The target is the BH0679 protein of Halalkalibacterium halodurans.

Target sequence: MGVTYQVEMNAAIETVFRYVSEEDLMREWQCGFMENIYFHKLEGMKRKGATFVQRIHNGRKVEEYAGEIIAFHRPSFYGVRLESDYLTMEIFYRLIETEAGGTIVHFECIPTFNNWYTKAIRPFLHQSLRTMGRKQLEALKACLEQQWQGMPLESRV

Starting nanobody (VHH), numbered sequentially along the chain: QVQLVESGGGVVQPGRSLRLSCAASGSISNIVMMGWYRQAPGKQRELVASIFVYTGKTNYADSVKGRFTISRDNSKNTMYLQMNSLKPEDTAVYYCYARTLRLFSLVSLTFDDYWGQGTQVTVSS

Modelled complex:
Amino acid sequence: MGVTYQVEMNAAIETVFRYVSEEDLMREWQCGFMENIYFHKLEGMKRKGATFVQRIHNGRKVEEYAGEIIAFHRPSFYGVRLESDYLTMEIFYRLIETEAGGTIVHFECIPTFNNWYTKAIRPFLHQSLRTMGRKQLEALKACLEQQWQGMPLESRV
Amino acid sequence: QVQLVESGGGVVQPGRSLRLSCAASGSISNIVMMGWYRQAPGKQRELVASIFVYTGKTNYADSVKGRFTISRDNSKNTMYLQMNSLKPEDTAVYYCYARTLRLFSLVSLTFDDYWGQGTQVTVSS
């Protein structure tokens, strides 16, 4: 049972793929995201099966989550699994190029609830995850559509 | 920032009833669970009853099952504890409790706990 959201972005598919899969670019739109620390030095490219610790600042402290890349097909499909004490989350980005040169992003996140407490509040969690997913994808869209110029004017007024 | 205000405590004889109320105010949209805890002198605070806001699912301590009923009025953001067939061992300060949930990311869940000031319930012959 997953949470899905779809949005069209005025950005090239290769650019969107980089922004969802590269840490430096993820930092530009994912609130609280700090870094992924990979367990093995992988020469070359990230790929399915790479594991890491994701560090996120939650407004109070830095939290660390076990992570794994579970899909990696440039430029159209990126997926990760993140684990916390409360849930396991699989997150997928499926990208489709439009005729106008933009990108449709199909976002999906699939929670697995790991304890009785999160199971008891599951409907609230699903509603909150839908809101958060939409918020994150709209932030990515805003980031990319502002970034297409490359450089902001000193005053954008 | 949730504020909780209890009312309805008092002194009653064994076998009688009381109804506790807890009014919640502030940032109440994030409340996922409310409940009642109690603390007798020299003892640790213990859960009496809880209710999950979205589902209405309830949970009770074994010592109060069948005697106490927790309920909530969503329109007034008020929770109640109906306490029937009171016993001397129910004597305690009763605290209203609320737990909020916030998400900072798709995996980062933060729970915060809020407590009322407490209301005394005394059951004596």
């Amino acid at each position: 049972m997953g949470v899905t959201y779809q949005v069209e972005m005025n950005a090239a598919i290769e650019t969107v793929f980089r922004y969802v899969s590269e840490e430096d670019l993820m930092r530009e739109w994912q609130c609280g995201f700090m870094e992924n620390i990979y367990f093995h030095k992988l020469e070359g490219m990230k790929r399915k099966g790479a594991t890491f610790v994701q560090r996120i600042h939650n407004g109070r402290k830095v939290e660390e989550y076990a992570g794994e890349i579970i899909a990696f097909h440039r430029p159209s499909f990126y997926g990760v699994r993140l684990e916390s004490d409360y849930l396991t989350m699989e997150i997928f980005y499926r990208l489709i190029e439009t005729e106008a040169g933009g990108t449709i992003v199909h976002f999906e996140c699939i929670p697995t609830f790991n304890n009785w407490y999160t199971k008891a509040i599951r409907p609230f969690l699903h509603q909150s995850l839908r809101t958060m997913g939409r918020k994150q994808l709209e932030a990515l869209k805003a980031c990319l559509e502002q970034q297409w110029q490359g450089m902001p004017l000193e005053s954008r007024v | 920032q949730v504020q909780l205000v209890e009312s309805g405590g008092g002194v009653v004889q064994p076998g009688r009833s009381l109804r506790l109320s807890c009014a919640a105010s502030g940032s109440i949209s994030n409340i996922v669970m409310m409940g009642w805890y109690r603390q007798a002198p020299g003892k640790q605070r213990e859960l009496v009853a809880s209710i999950f806001v979205y589902t209405g699912k309830t949970n009770y301590a074994d010592s109060v099952k069948g005697r106490f009923t927790i309920s909530r009025d969503n329109s007034k953001n008020t929770m109640y504890l109906q306490m029937n067939s009171l016993k001397p061992e129910d004597t305690a300060v009763y605290y209203c409790y609320a737990r909020t949930l916030r998400l900072f990311s798709l995996v980062s869940l933060t729970f915060d706990d809020y407590w009322g000031q407490g209301t005394q319930v005394t059951v004596s012959s």

All structures and mutation effects here are computed, with none measured in the lab.

The first candidate carries F104→V and L109→F, both in CDR3. Its predicted affinity is higher than that of the starting design, so it becomes the reference, the design that subsequent mutations build on and are compared with. Valine keeps the contact with target N58, which evidently needs no aromatic ring. F109 rests against target Y86 and L87 but gives up L125, while binder T110 comes to touch target N58. Neither mutation can be credited separately.

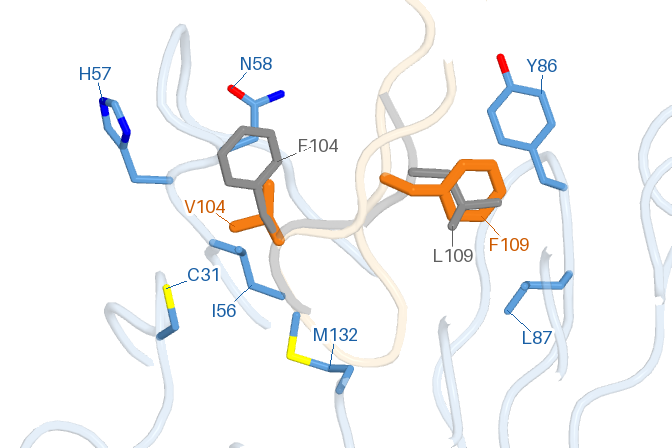
F104→V and L109→F, with old side chains in gray, new ones in orange, and target residues including N58, Y86 and L87 in blue. Only one of the repeated predictions is pictured each time, with dashes for its possible hydrogen bonds; only those that persist from model to model count as bonds in the text.

R99→F, in CDR3, is predicted to impair binding severely, and R99 stays. The arginine only grazes target Y117, and the phenylalanine finds no lasting partner. The losses appear in CDR2, where binder F52 leaves target W116 and Y117, and binder Y54 leaves target P123. This suggests that position 99 affects how the neighboring loops sit, despite making little contact itself.

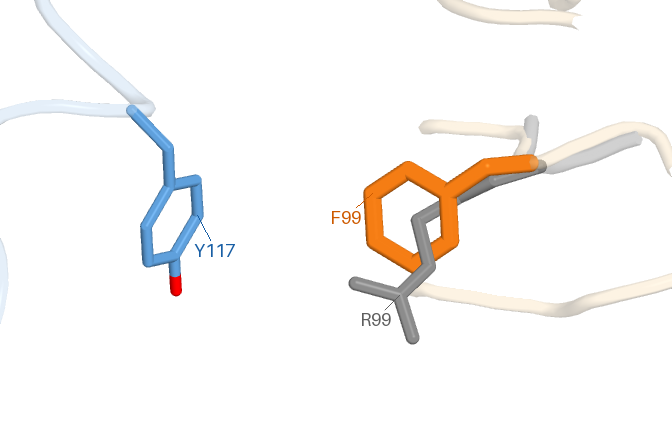
R99→F beside target Y117.

With M33→Q in CDR1 and Y54→D in CDR2, predicted affinity is higher, and both mutations enter the reference. Methionine hardly reaches target Y117, whereas glutamine, similar in length but tipped with an amide, lies against it and forms a hydrogen bond. At position 54, tyrosine's packing against target P123 and F124 gives way to an aspartate that touches F124 and hydrogen-bonds to its backbone. Either bond may help by satisfying a polar group on this largely hydrophobic surface.

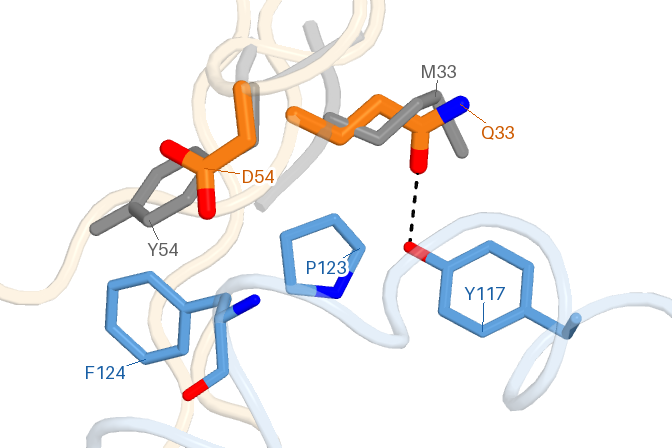
M33→Q and Y54→D with target Y117, P123 and F124.

The CDR1 mutation N30→I leaves predicted affinity about the same and is not kept. Asparagine and isoleucine both just brush target F124, so the added hydrophobic surface probably has little to bury itself against. Binder R99 gains contact with target Y117, to no evident benefit.

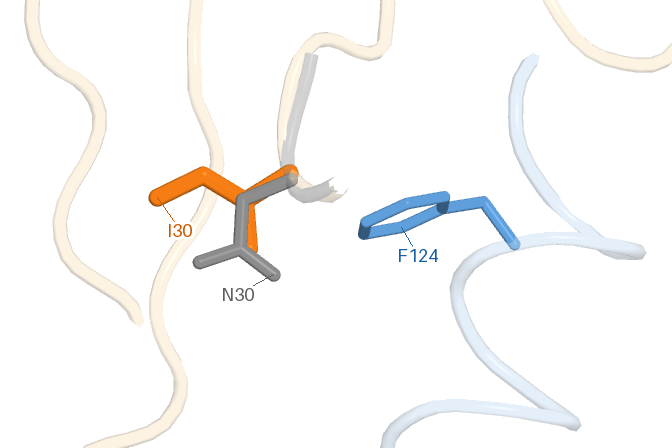
N30→I near target F124.

F111→L, in CDR3, makes little difference to predicted binding, and the reference retains F111. The ring lies against target Y117 and I121, while the smaller leucine only skims target R60 and Y117. The contacts do not explain why this loss of packing costs so little.

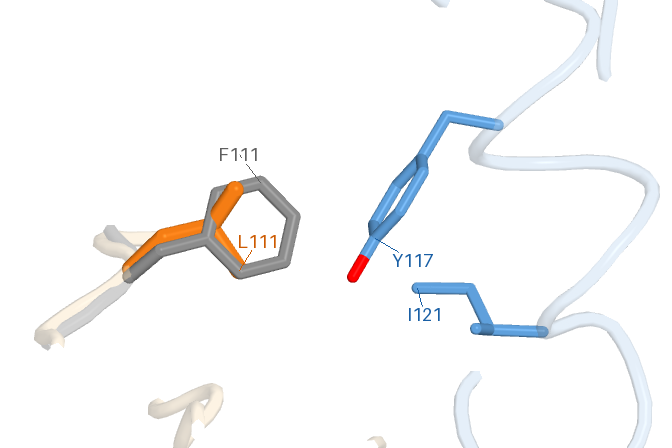
F111→L with target Y117 and I121.

A candidate combining S108→A and F109→V in CDR3 has roughly the predicted affinity of the reference, which stays as it is. Alanine still touches target Y65 but lacks the hydroxyl through which serine bonds to target E63 and Y65. Of the phenylalanine's target partners Y86, L87 and T118, valine reaches only Y86. Binder T55 also loses target P123. New contacts, from binder R99 to target Y117 and from binder L106 to target Q136, may offset these losses.

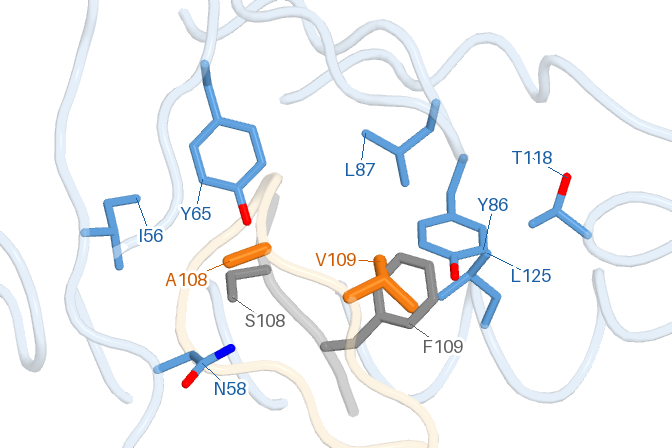
S108→A and F109→V among target residues including Y65, Y86, L87 and T118.

K57→I in CDR2, together with the reversion F109→L in CDR3, is predicted to improve binding, and this candidate becomes the reference. Lysine has no stable contact, whereas isoleucine settles against target A120, a small nonpolar helix residue suited to a hydrophobic partner. L109 keeps target Y86 and L87 and exchanges T118 for L125.

Elsewhere, binder F52 picks up target W116, binder T55 hydrogen-bonds to the backbone of target A120, and binder R99 bonds to target Y117, although binder D54 stops packing against target F124. A better-seated CDR2 is a plausible explanation, but the two mutations are not tested apart.

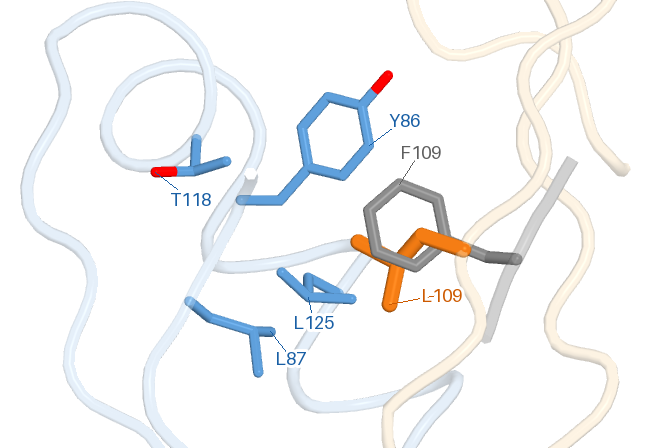
F109→L with target Y86, L87, T118 and L125.

For L103→A, in CDR3, predicted affinity is lower, so the leucine stays. It nestles against S128, L129 and M132 on a target helix, while alanine makes only glancing contact with S128 and M132. A methyl group is probably too short to cover this mostly nonpolar patch.

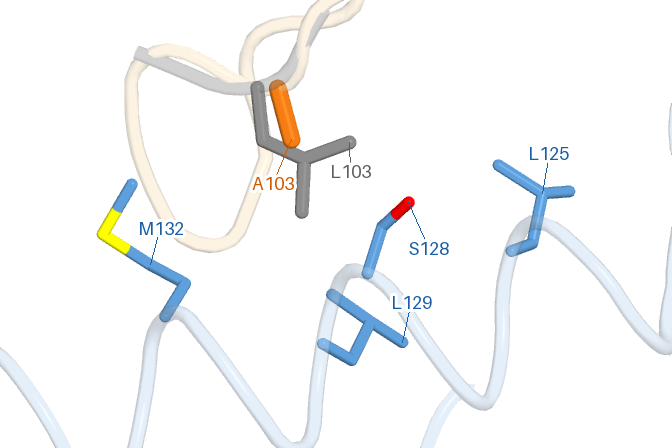
L103→A facing target L125, S128, L129 and M132.

The CDR3 pair L101→R and L109→I is predicted to impair binding severely and is dropped. In the reference, L101 touches target F124, and L109 sits among target Y86, L87 and L125. The candidate cannot be placed reliably on the target, so its contacts are unknown. A charge beside an aromatic ring in a hydrophobic patch could be costly to bury, and isoleucine's branch near the backbone could fit poorly, but neither cause is established.

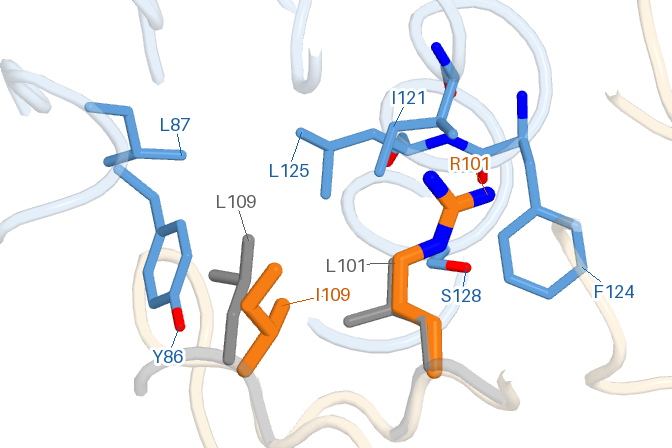
L101→R and L109→I laid onto the earlier design's pose, with target residues including Y86, L87, F124 and L125.

Combining F52→K in CDR2 with S108→L in CDR3 gives much lower predicted affinity, and neither is carried forward. No trustworthy arrangement of the complex emerges, leaving only the old contacts to reason from. Lysine puts a charge where a ring lay against target W116, Y117, A120 and I121. Leucine adds bulk and removes the hydroxyl that bonded to target E63 and Y65. Either mismatch might be enough.

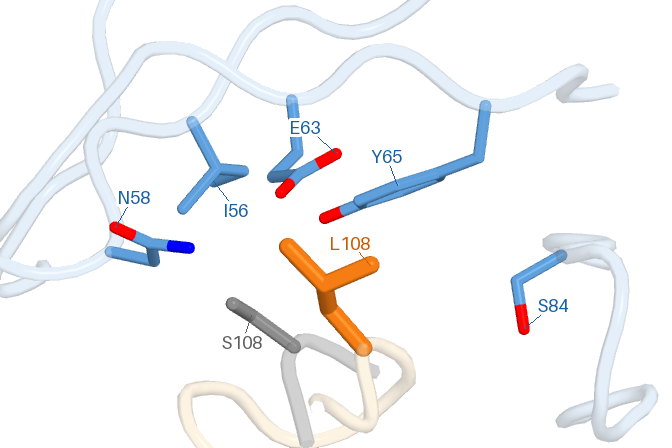
S108→L with target residues including E63, Y65 and S84.

When F52→L in CDR2 accompanies L103→G in CDR3, predicted affinity is far lower, and the reference stands. The binder shifts on the target: L52 meets target P123 and F124 instead of the patch around W116 and I121, and G103, with no side chain, barely reaches target M132 and K135. Binder Q33 trades its bond to target Y117 for contact with F124, binder V32 loses target I121, and binder D54 engages target Q127. Shrinking two hydrophobic anchors at once may let the binder slide, and glycine may also loosen CDR3.

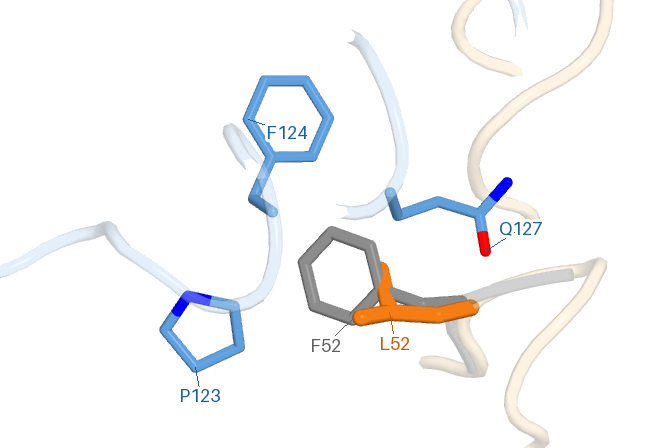
F52→L with the old binder laid onto the new pose, beside target P123, F124 and Q127.

On its own, F52→W is predicted to impair binding greatly and is not adopted. Tryptophan keeps target Y117, A120 and I121 but loses W116. Two hydrogen bonds also go, from binder Q33 to target Y117 and from binder T55 to the backbone of target A120. Gains elsewhere, including a bond from binder R102 to the backbone of target N58, do not compensate. The larger ring likely disturbs the fit of its neighbors.

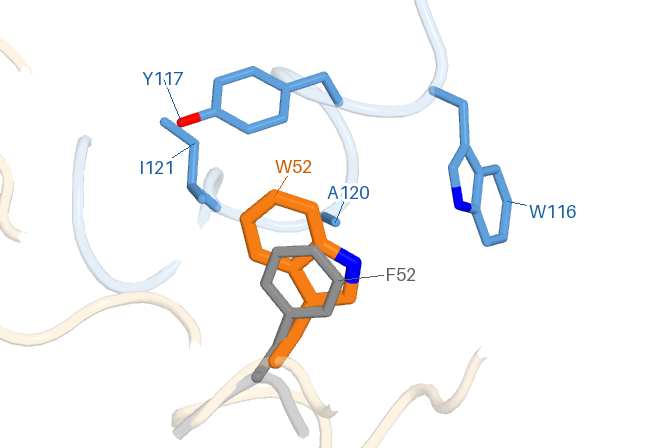
F52→W against target W116, Y117, A120 and I121.

The candidate with S29→V in CDR1 and L103→N in CDR3 has much lower predicted affinity and is set aside. Position 29 only grazes target F124 with either side chain. Asparagine, close to leucine in size but polar, holds none of the contacts with target S128, L129 and M132. Binder V104 moves from target N58 onto S128 and L129, binder L106 loses target F107, and binder D54 loses its bond to the backbone of target F124. Position 103 is the likelier cause, though the pairing leaves this uncertain.

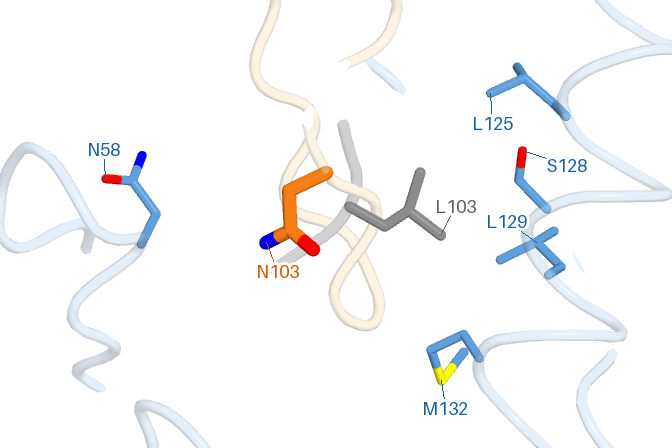
L103→N with target N58, L125, S128, L129 and M132.

L103→F alone makes predicted affinity far lower, so the reference keeps L103. Phenylalanine retains target S128, L129 and M132 and even adds L87 and L125, so its own contacts do not explain the result. Binder D54 loses target P123, and binder R99 loses its hydrogen bond to target Y117. The rigid ring may fit only at the expense of other parts of the interface.

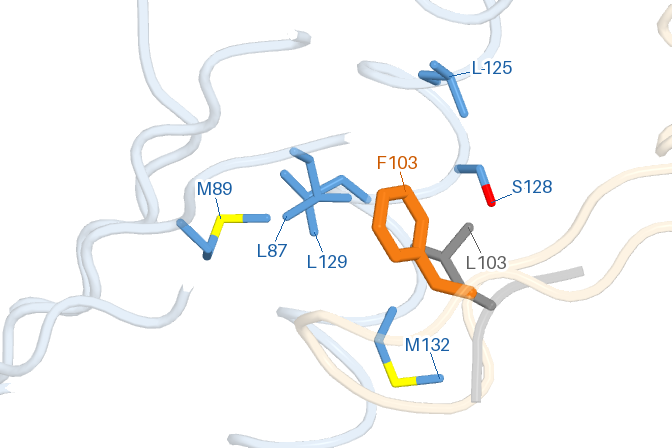
L103→F among target L87, M89, L125, S128, L129 and M132.

L101→A, in CDR3, is predicted to improve binding and joins the reference. Alanine still touches target F124, as leucine does. Binder T55 gains packing against target A120 and binder T110 against target N58, while binder R99 loses its bond to target Y117 and binder L103 loses target M132. Less bulk may let the loops settle more comfortably, though these mixed changes give no clear-cut reason.

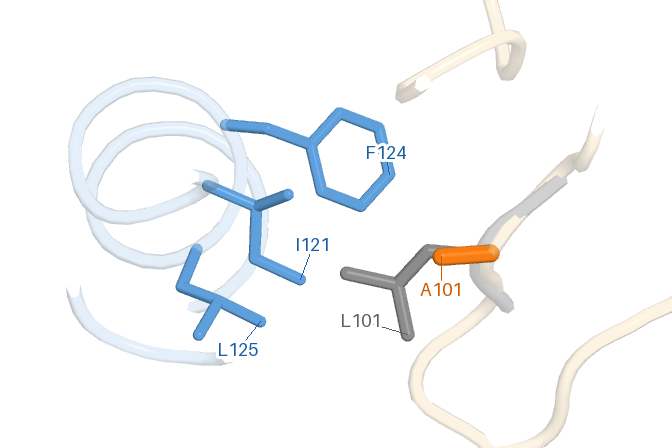
L101→A with target I121, F124 and L125.

This candidate is the best overall, with much higher predicted affinity than the starting design and a confidently modelled interface. It carries M33→Q, Y54→D, K57→I, L101→A and F104→V, with position 109 back at its original leucine.

Final sequence: QVQLVESGGGVVQPGRSLRLSCAASGSISNIVQMGWYRQAPGKQRELVASIFVDTGITNYADSVKGRFTISRDNSKNTMYLQMNSLKPEDTAVYYCYARTARLVSLVSLTFDDYWGQGTQVTVSS

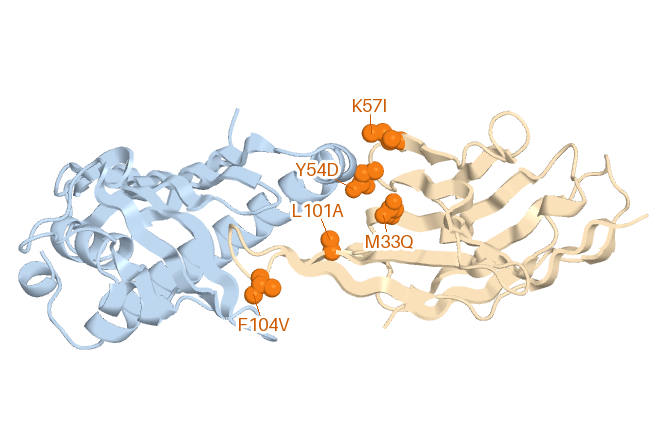
The whole final complex, with the target in pale blue, the binder in pale orange, and side chains that differ from the start as orange spheres.

Against this target, the predictions favor closely sized hydrophobic side chains bordered by hydrogen bonds. CDR1 and CDR2 cover the helical target surface from W116 to F124. Phenylalanine is preferred at binder position 52, supported by nonpolar V32 and I57. Around it, binder Q33, D54 and T55 supply polar groups for target Y117 and the backbones of F124 and A120, respectively. Q33, D54 and I57 each arrive in paired mutations, so their individual worth is uncertain.

In CDR3, the predictions favor a small residue at 101 and leucine at 103, facing target S128 and L129. Binder L106, V107 and L109 provide aliphatic packing against target residues including F107, M89 and Y86, and binder D112 forms a salt bridge with target R60, although positions 106, 107 and 112 are never varied. The ring of binder F111 appears dispensable, as does the hydroxyl of binder S108 in the one pairing with alanine.

The predictions disfavor tryptophan at binder position 52, phenylalanine at 99, and either shrinking or enlarging L103. On the weaker evidence of paired mutations, they also disfavor a positive charge at 52 or 101, leucine at 52 or 108, and a polar residue at 103.